Target, a peptidoglycan binding-like domain-containing protein from Sordariales: MHLSTLILAPLLILAAAAQPDCTRADHYKPGSTAIYMPFRGNSIECELGIDNNNNGVKALQEQINLCYGRYLDAKLSVDGDFGPKTRTAVRVVQGRVGAQVDGRYGPETRGLMNWGVYFNGNPSDVVCKTLAKWRSS

Starting binder, a nanobody: QVQLQESGGGLVQAGGSLRLSCAASAAIFSTNTMGWYRQAPGKERAAAAAATAAGVTFAADSVKGRFTISRDNAKNTVYLQMNSLKPEDTAVYYCAAGPGFKRKVEYWGQGTQVTVSS

Predicted structure:
């Protein structure tokens, strides 16, 4: 009968959903600590890839340098241009955190990667944490 | 050996203003947090202000509202605009560059003296 086909279709639809492009950067849920990350409007639910050129890309490049710079051949120029060097750096991050290695910044990479957490208004401390660990501490 | 070049220090009366400049190579400037530390006589060197490569700025509580840091990407130069200067701002000011907050400062300038007279 047809029960096995119904199960596959819902999973494929969920896996295929794409988010809009990030277009800017801001502090995510600022308080005594904060993370500077890519945004679209007021949401972090956005993606970046080849040919994006904006301040969201600057935030991503900076965050990769901060938490993953020692794994790169050279630090990224924080120029806001998502070119081949930025794509390669995203693939390095993805390989290290167990995300799909596709060179696109999206929901899976955002959730698995470390982000630089710093005190707002105080440059003294930065630690690298996932969003989940940052929220539980 | 010196990869950061400060300028703009000097003697100024209390209430006055100065602007410090720090020029860096494009490679240092485009990849690093740039900032200013200061060391008053008999005290430890302390962070005064910083700006990340992405443009996030920070200032110590003692200088908030008086000091403004900015970056000029075309000139690979960071500026510290110091307004409403007080005698306690008297210090050697060092430009610094590094990977970020709580990270080792990788590059230091030679320092520039700021003296605020009462």
């Amino acid at each position: 009968m047809h029960l096995s086909t119904l199960i596959l279709a819902p999973l494929l639809i969920l896996a295929a959903a794409a988010q809009p492009d990030c277009t800017r950067a801001d502090h995510y849920k600022p308080g005594s600590t904060a993370i500077y990350m890519p945004f679209r409007g007021n949401s972090i639910e956005c993606e970046l890839g080849i040919d994006n050129n904006n301040n969201g890309v600057k935030a991503l490049q900076e965050q990769i340098n901060l938490c993953y710079g020692r794994y790169l051949d050279a630090k990224l120029s924080v120029d806001g241009d998502f070119g081949p060097k930025t794509r390669t750096a995203v693939r390095v991050v993805q390989g290290r955190v167990g995300a799909q290695v596709d060179g696109r910044y999206g929901p899976e990479t955002r959730g698995l990667m470390n982000w630089g957490v710093y005190f707002n208004g105080n440059p003294s401390d930065v630690v690298c944490k996932t969003l989940a660990k940052w929220r539980s501490s | 050996q010196v990869q950061l070049q400060e300028s703009g220090g000097g003697l100024v009366q209390a209430g006055g203003s100065l602007r410090l400049s720090c020029a860096a190579s494009a490679a240092i400037f485009s990849t690093n947090t740039m900032g200013w530390y200061r060391q008053a006589p008999g005290k430890e060197r302390a962070a005064a202000a910083a700006a990340t490569a992405a443009g996030v700025t920070f200032a110590a509580d003692s200088v908030k509202g008086r000091f403004t840091i900015s970056r000029d990407n075309a000139k690979n130069t960071v500026y510290l605009q110091m307004n409403s200067l007080k005698p306690e701002d008297t210090a050697v000011y060092y430009c610094a560059a590094g990977p970020g907050f709580k990270r080792k400062v990788e590059y230091w300038g030679q320092g520039t003296q700021v003296t605020v007279s009462s």

The site spans the target's helical K58, E62 and L66, strand residue Y36, the K75–V78 loop and the Y118–V126 stretch. Numbering runs sequentially along each chain, without an antibody scheme. Residues belong to the binder unless marked as the target's, and the template is the best design so far. All structures and binding changes are computed, and none is confirmed by measurement.

## Candidate 1

Problem: How does N32D/A54E affect recognition of the target?

Solution: Predicted recognition suffers greatly, and no reliable pose emerges. In the template, N32 hydrogen-bonds to target K75, while A54 nestles against target Y36, K58 and E62. A glutamate there may crowd and repel target E62, though either mutation could be responsible.

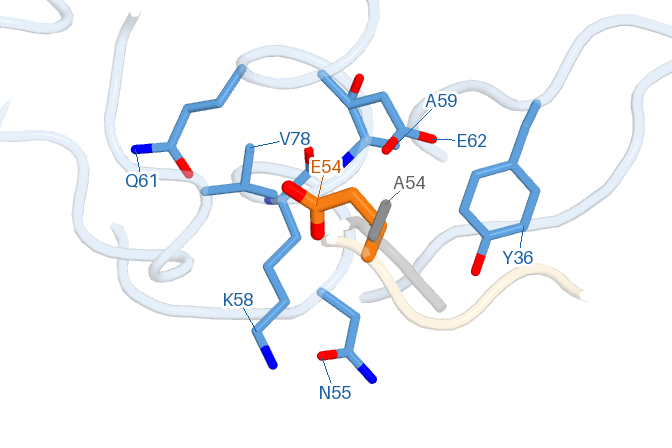
A54E near target Y36, K58 and E62, with old side chains gray, new ones orange and target residues blue. These views use one predicted model apiece and draw its polar contacts as dashes; the description keeps to bonds found in a majority of the models.

## Candidate 2

Problem: Does S30T/T31N give the target a stronger partner?

Solution: No, a far weaker one is predicted, with no dependable pose. In the template's CDR1, S30 touches target S77 and shares a backbone hydrogen bond with target V78, while T31 rests on target K75. Shifting the side-chain branching may spoil this fit.

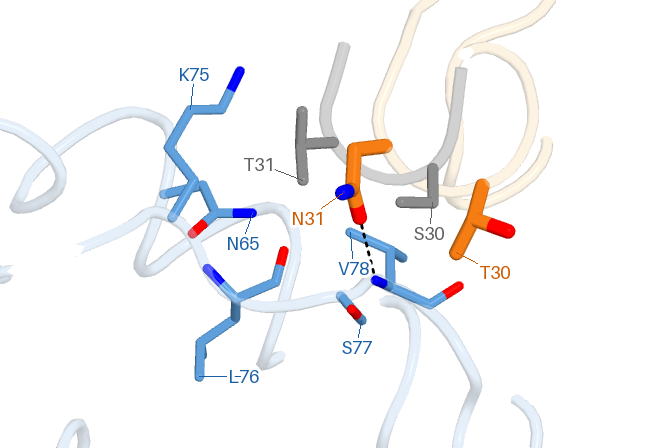
S30T/T31N beside target K75, S77 and V78.

## Candidate 3

Problem: With F101Y, is binding tightened or loosened?

Solution: Tightened, by the look of the model. F101 in CDR3 lies against target P123 and V126. In a shifted pose, Y101 meets target F119 and bonds backbone to backbone with target Y118, while R103 loses its bond to target L66. The gain may reflect repositioning, since no hydroxyl bond appears. This becomes the template.

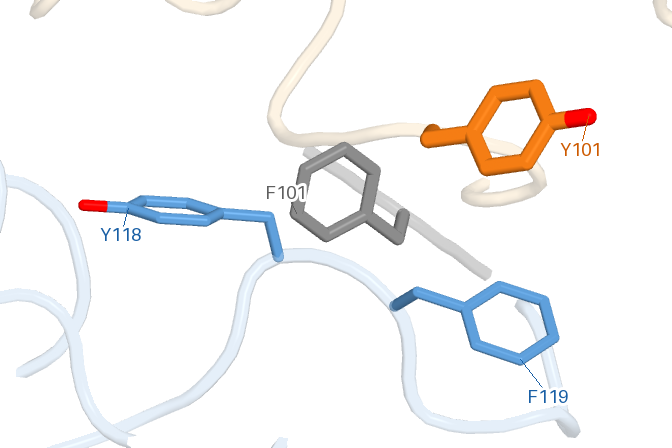
F101Y with target Y118 and F119.

## Candidate 4

Problem: What does A50G/A53P do to recognition?

Solution: Predicted recognition falls sharply, and the pose is uncertain. In the template's CDR2, A50 has no consistent contact, while A53 touches target V78 and hydrogen-bonds through its backbone to target E62. Proline cannot donate a backbone hydrogen bond, which may matter in this arrangement.

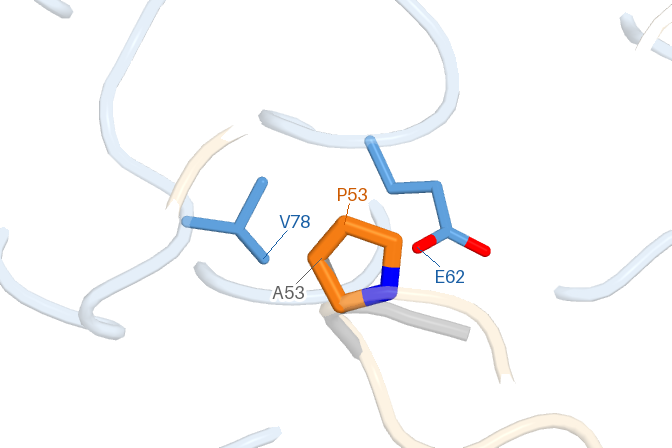
A53P beside target E62 and V78.

## Candidate 5

Problem: Would F58G/P99A/Y101R make a stronger partner?

Solution: Yes, a stronger one is predicted. The pose shifts again. G58 gives up the ring's contact with target Y118, and A99 exchanges a graze of target L66 for packing on target S124. R101 leaves target Y118 and F119 for V127, and A50 now reaches target P123. Removing a bulky ring may allow closer seating, but the credit is shared. All three mutations carry forward.

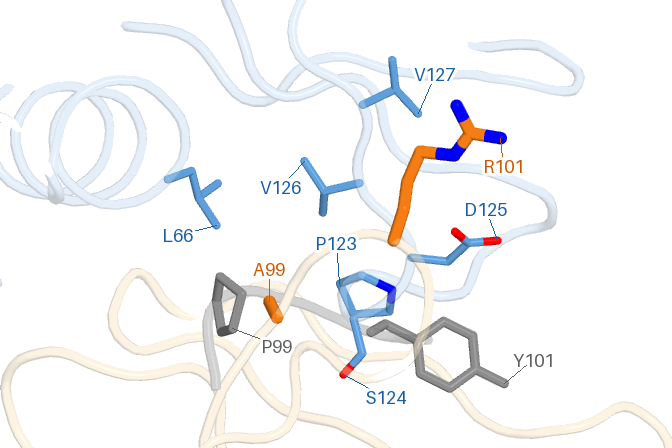
P99A/Y101R with target L66 and P123–V127.

## Candidate 6

Problem: Does A50G tighten or loosen binding?

Solution: Seemingly neither, as modelled. Losing the methyl leaves only light contact with target N122–S124. A49 gains a hydrogen bond to target S124 while G100 loses one, and such exchanges may cancel. The template stays.

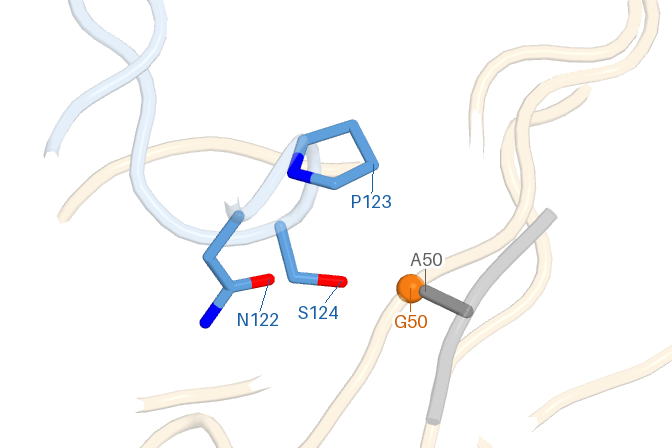
A50G beside target N122, P123 and S124.

## Candidate 7

Problem: How does A50G/A53P affect recognition on the current template?

Solution: Predicted recognition improves. G50 trades packing on target P123 for a backbone hydrogen bond to target N122, and framework Y37 engages target S124. P53 keeps target V78 but loses the bond to target E62, and S30 lets go of the target's S77 and V78.

Since A50G alone is neutral, proline appears to tip the balance, perhaps by stiffening CDR2. The contrast with candidate 4 shows that the pair depends on the surrounding sequence. Both mutations join the template.

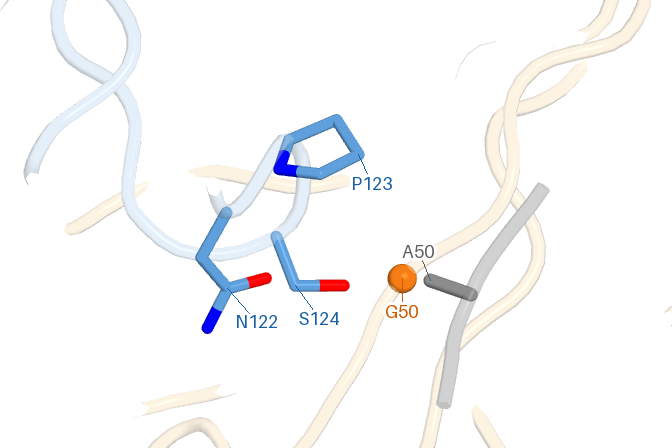
A50G with target N122–S124.

## Candidate 8

Problem: Does A54R/V56I offer the target a stronger partner?

Solution: No, the prediction is far weaker, without a trustworthy pose. In the template, A54 bonds through its backbone to target E62, and V56 fits among target H27, Y36, Y118 and P123. Both replacements are larger, so crowding may outweigh any attraction between arginine and target E62.

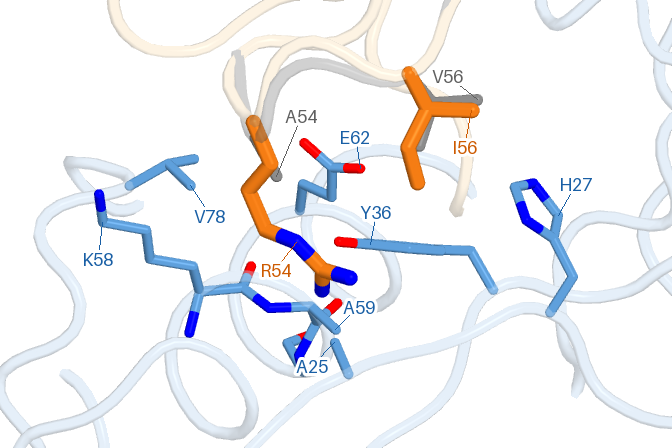
A54R/V56I near target H27, Y36, K58 and E62.

## Candidate 9

Problem: With T33S/G50A/R101F, is binding tightened or loosened?

Solution: Greatly loosened, in the model. R101 has a salt bridge to target D125 and contacts with target F119, V126 and V127, whereas F101 turns to target L66 and C128. A50 touches target P123 in place of bonding to target N122, Y37 releases target S124, and S33 loses threonine's faint contacts. The missing salt bridge and added methyl are both plausible causes.

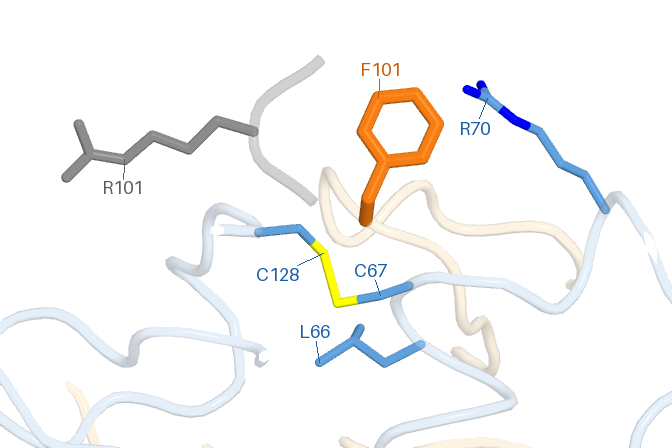
R101F with target L66, R70 and C128.

## Candidate 10

Problem: What is the effect of S30P/A51L/G100K on recognition?

Solution: Predicted recognition suffers. P30 and L51 only brush the target, like their predecessors. G100 grazes target S124 and V126, whereas K100 bonds to their backbones and lies against target D125. However, framework Y37 and A47 lose their packing on this stretch, which may cost more than CDR3 gains.

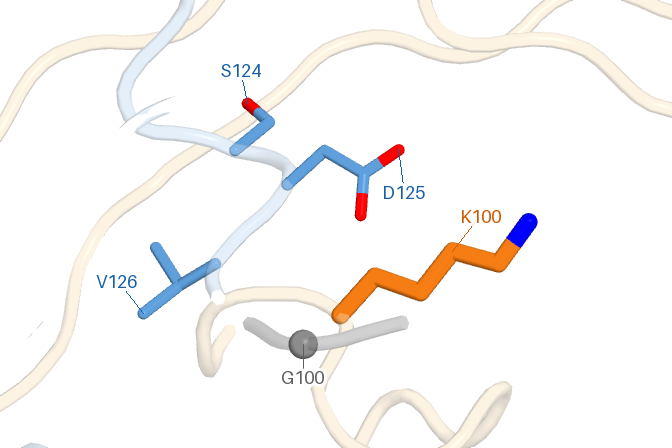
G100K beside target S124, D125 and V126.

## Candidate 11

Problem: Does A51S make a stronger partner?

Solution: No, an equivalent one is predicted, so the template stays. Both side chains merely skim target P123, and the hydroxyl apparently finds nothing to bond with on the target.

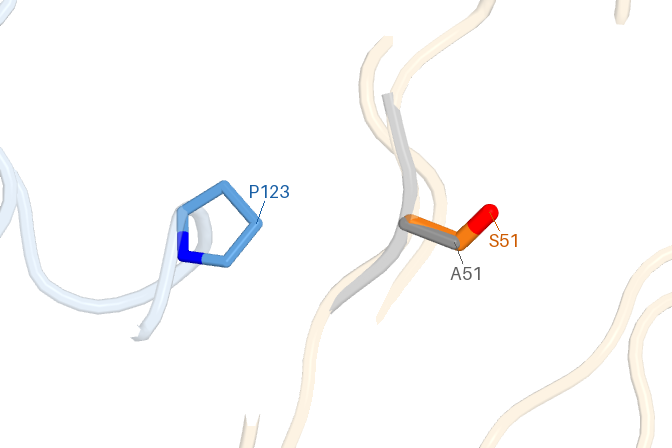
A51S next to target P123.

## Candidate 12

Problem: Is binding tightened or loosened by A59S?

Solution: Seemingly neither, by prediction. Serine, like alanine, only grazes target N120–N122, suggesting that either small residue fits this edge. The template is unchanged.

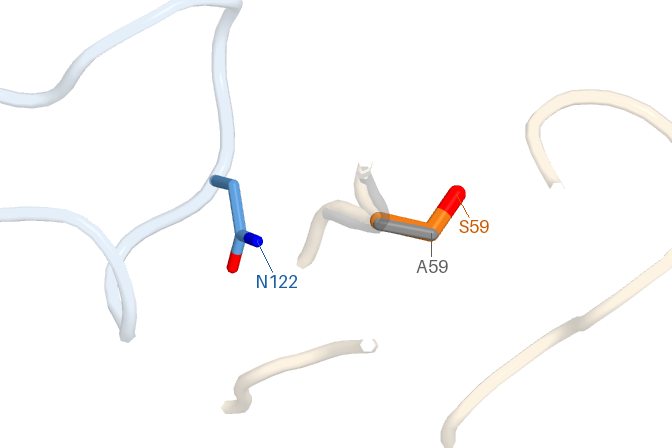
A59S next to target N122.

## Candidate 13

Problem: How does G50E affect recognition?

Solution: Predicted recognition suffers greatly. E50 hydrogen-bonds to target S124, but the backbone bond to target N122 disappears, along with Y37's hold on target S124 and T31's bond to target N65. Candidate 9 loses the same contacts, suggesting that a side chain here props the surfaces apart.

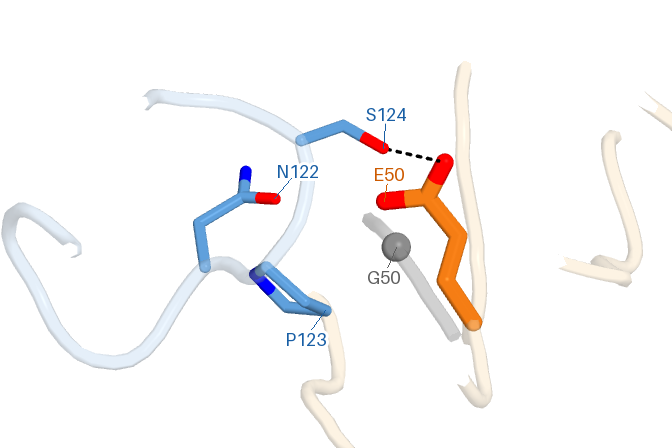
G50E beside target N122, P123 and S124.

## Candidate 14

Problem: Would G50Q/T52Y give the target a stronger partner?

Solution: No, a much weaker one is expected, and no pose is convincing. In the template, G50 bonds to target N122, while T52 hydrogen-bonds to target E62 and touches target P123. Glutamine and tyrosine probably need more room than this region offers.

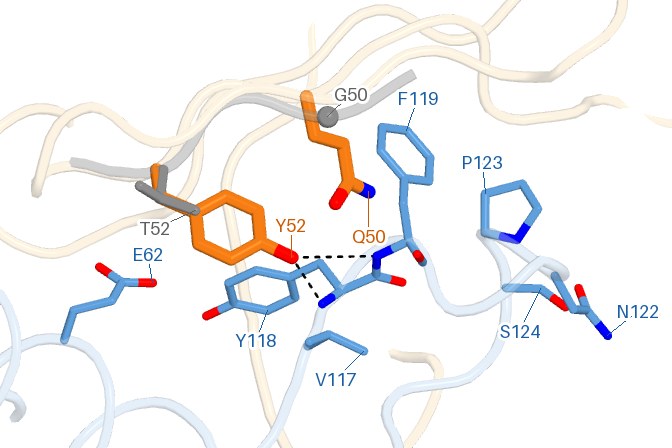
G50Q/T52Y near target E62, Y118 and N122–S124.

## Candidate 15

Problem: With G100Q, is binding tightened or loosened?

Solution: Loosened, by the look of the prediction. Q100 turns glycine's light touch into backbone bonds with target S124 and V126, but Y37 and A47 lose their packing. This repeats candidate 10 with a single mutation, suggesting that a long side chain here draws the target's segment away from the framework.

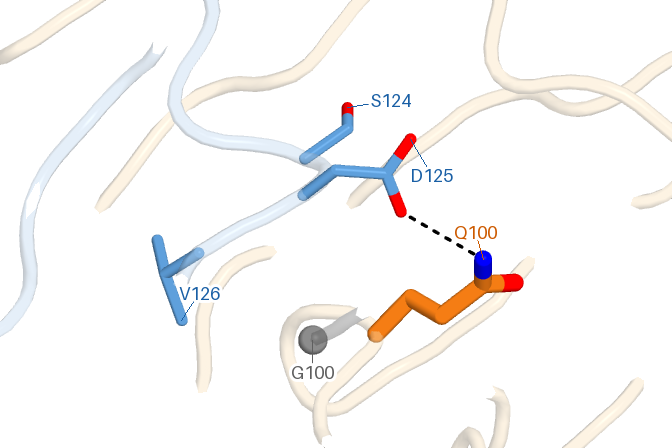
G100Q with target S124–V126.

## What the target wants

Candidate 7 is the best overall, carrying A50G/A53P/F58G/P99A/Y101R. Its modelled interface is confident, and it is predicted to bind far better than the start.

Final sequence: QVQLQESGGGLVQAGGSLRLSCAASAAIFSTNTMGWYRQAPGKERAAAAGATPAGVTGAADSVKGRFTISRDNAKNTVYLQMNSLKPEDTAVYYCAAGAGRKRKVEYWGQGTQVTVSS

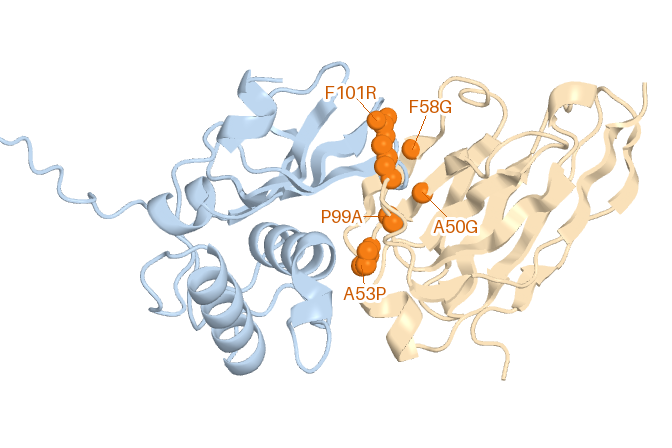
The final complex, with the target pale blue, the binder pale orange and side chains differing from the start as orange spheres.

The predictions favor a compact CDR2. G50 lets the backbone reach target N122, hydroxyl-bearing T52 and small A54 bond to target E62, P53 rests on target V78, and hydrophobic V56 sits among the target's aromatic rings. P53 helps only in the setting of G58, A99 and R101.

They also favor a long, positive R101 pairing with target D125, and a glycine at 100 that leaves framework Y37 and A47 against target S124. Polar T31 and N32 hold target N65 and K75, while acidic E106 pairs with the same lysine. Positions 51 and 59 accept alanine or serine.

The changes to avoid are long side chains at 50 and 100 and, less certainly because they are tested only in combination, added bulk at 52, 54 or 56 and substitutions at 30–32. A new contact is of little use if it displaces those already holding the interface.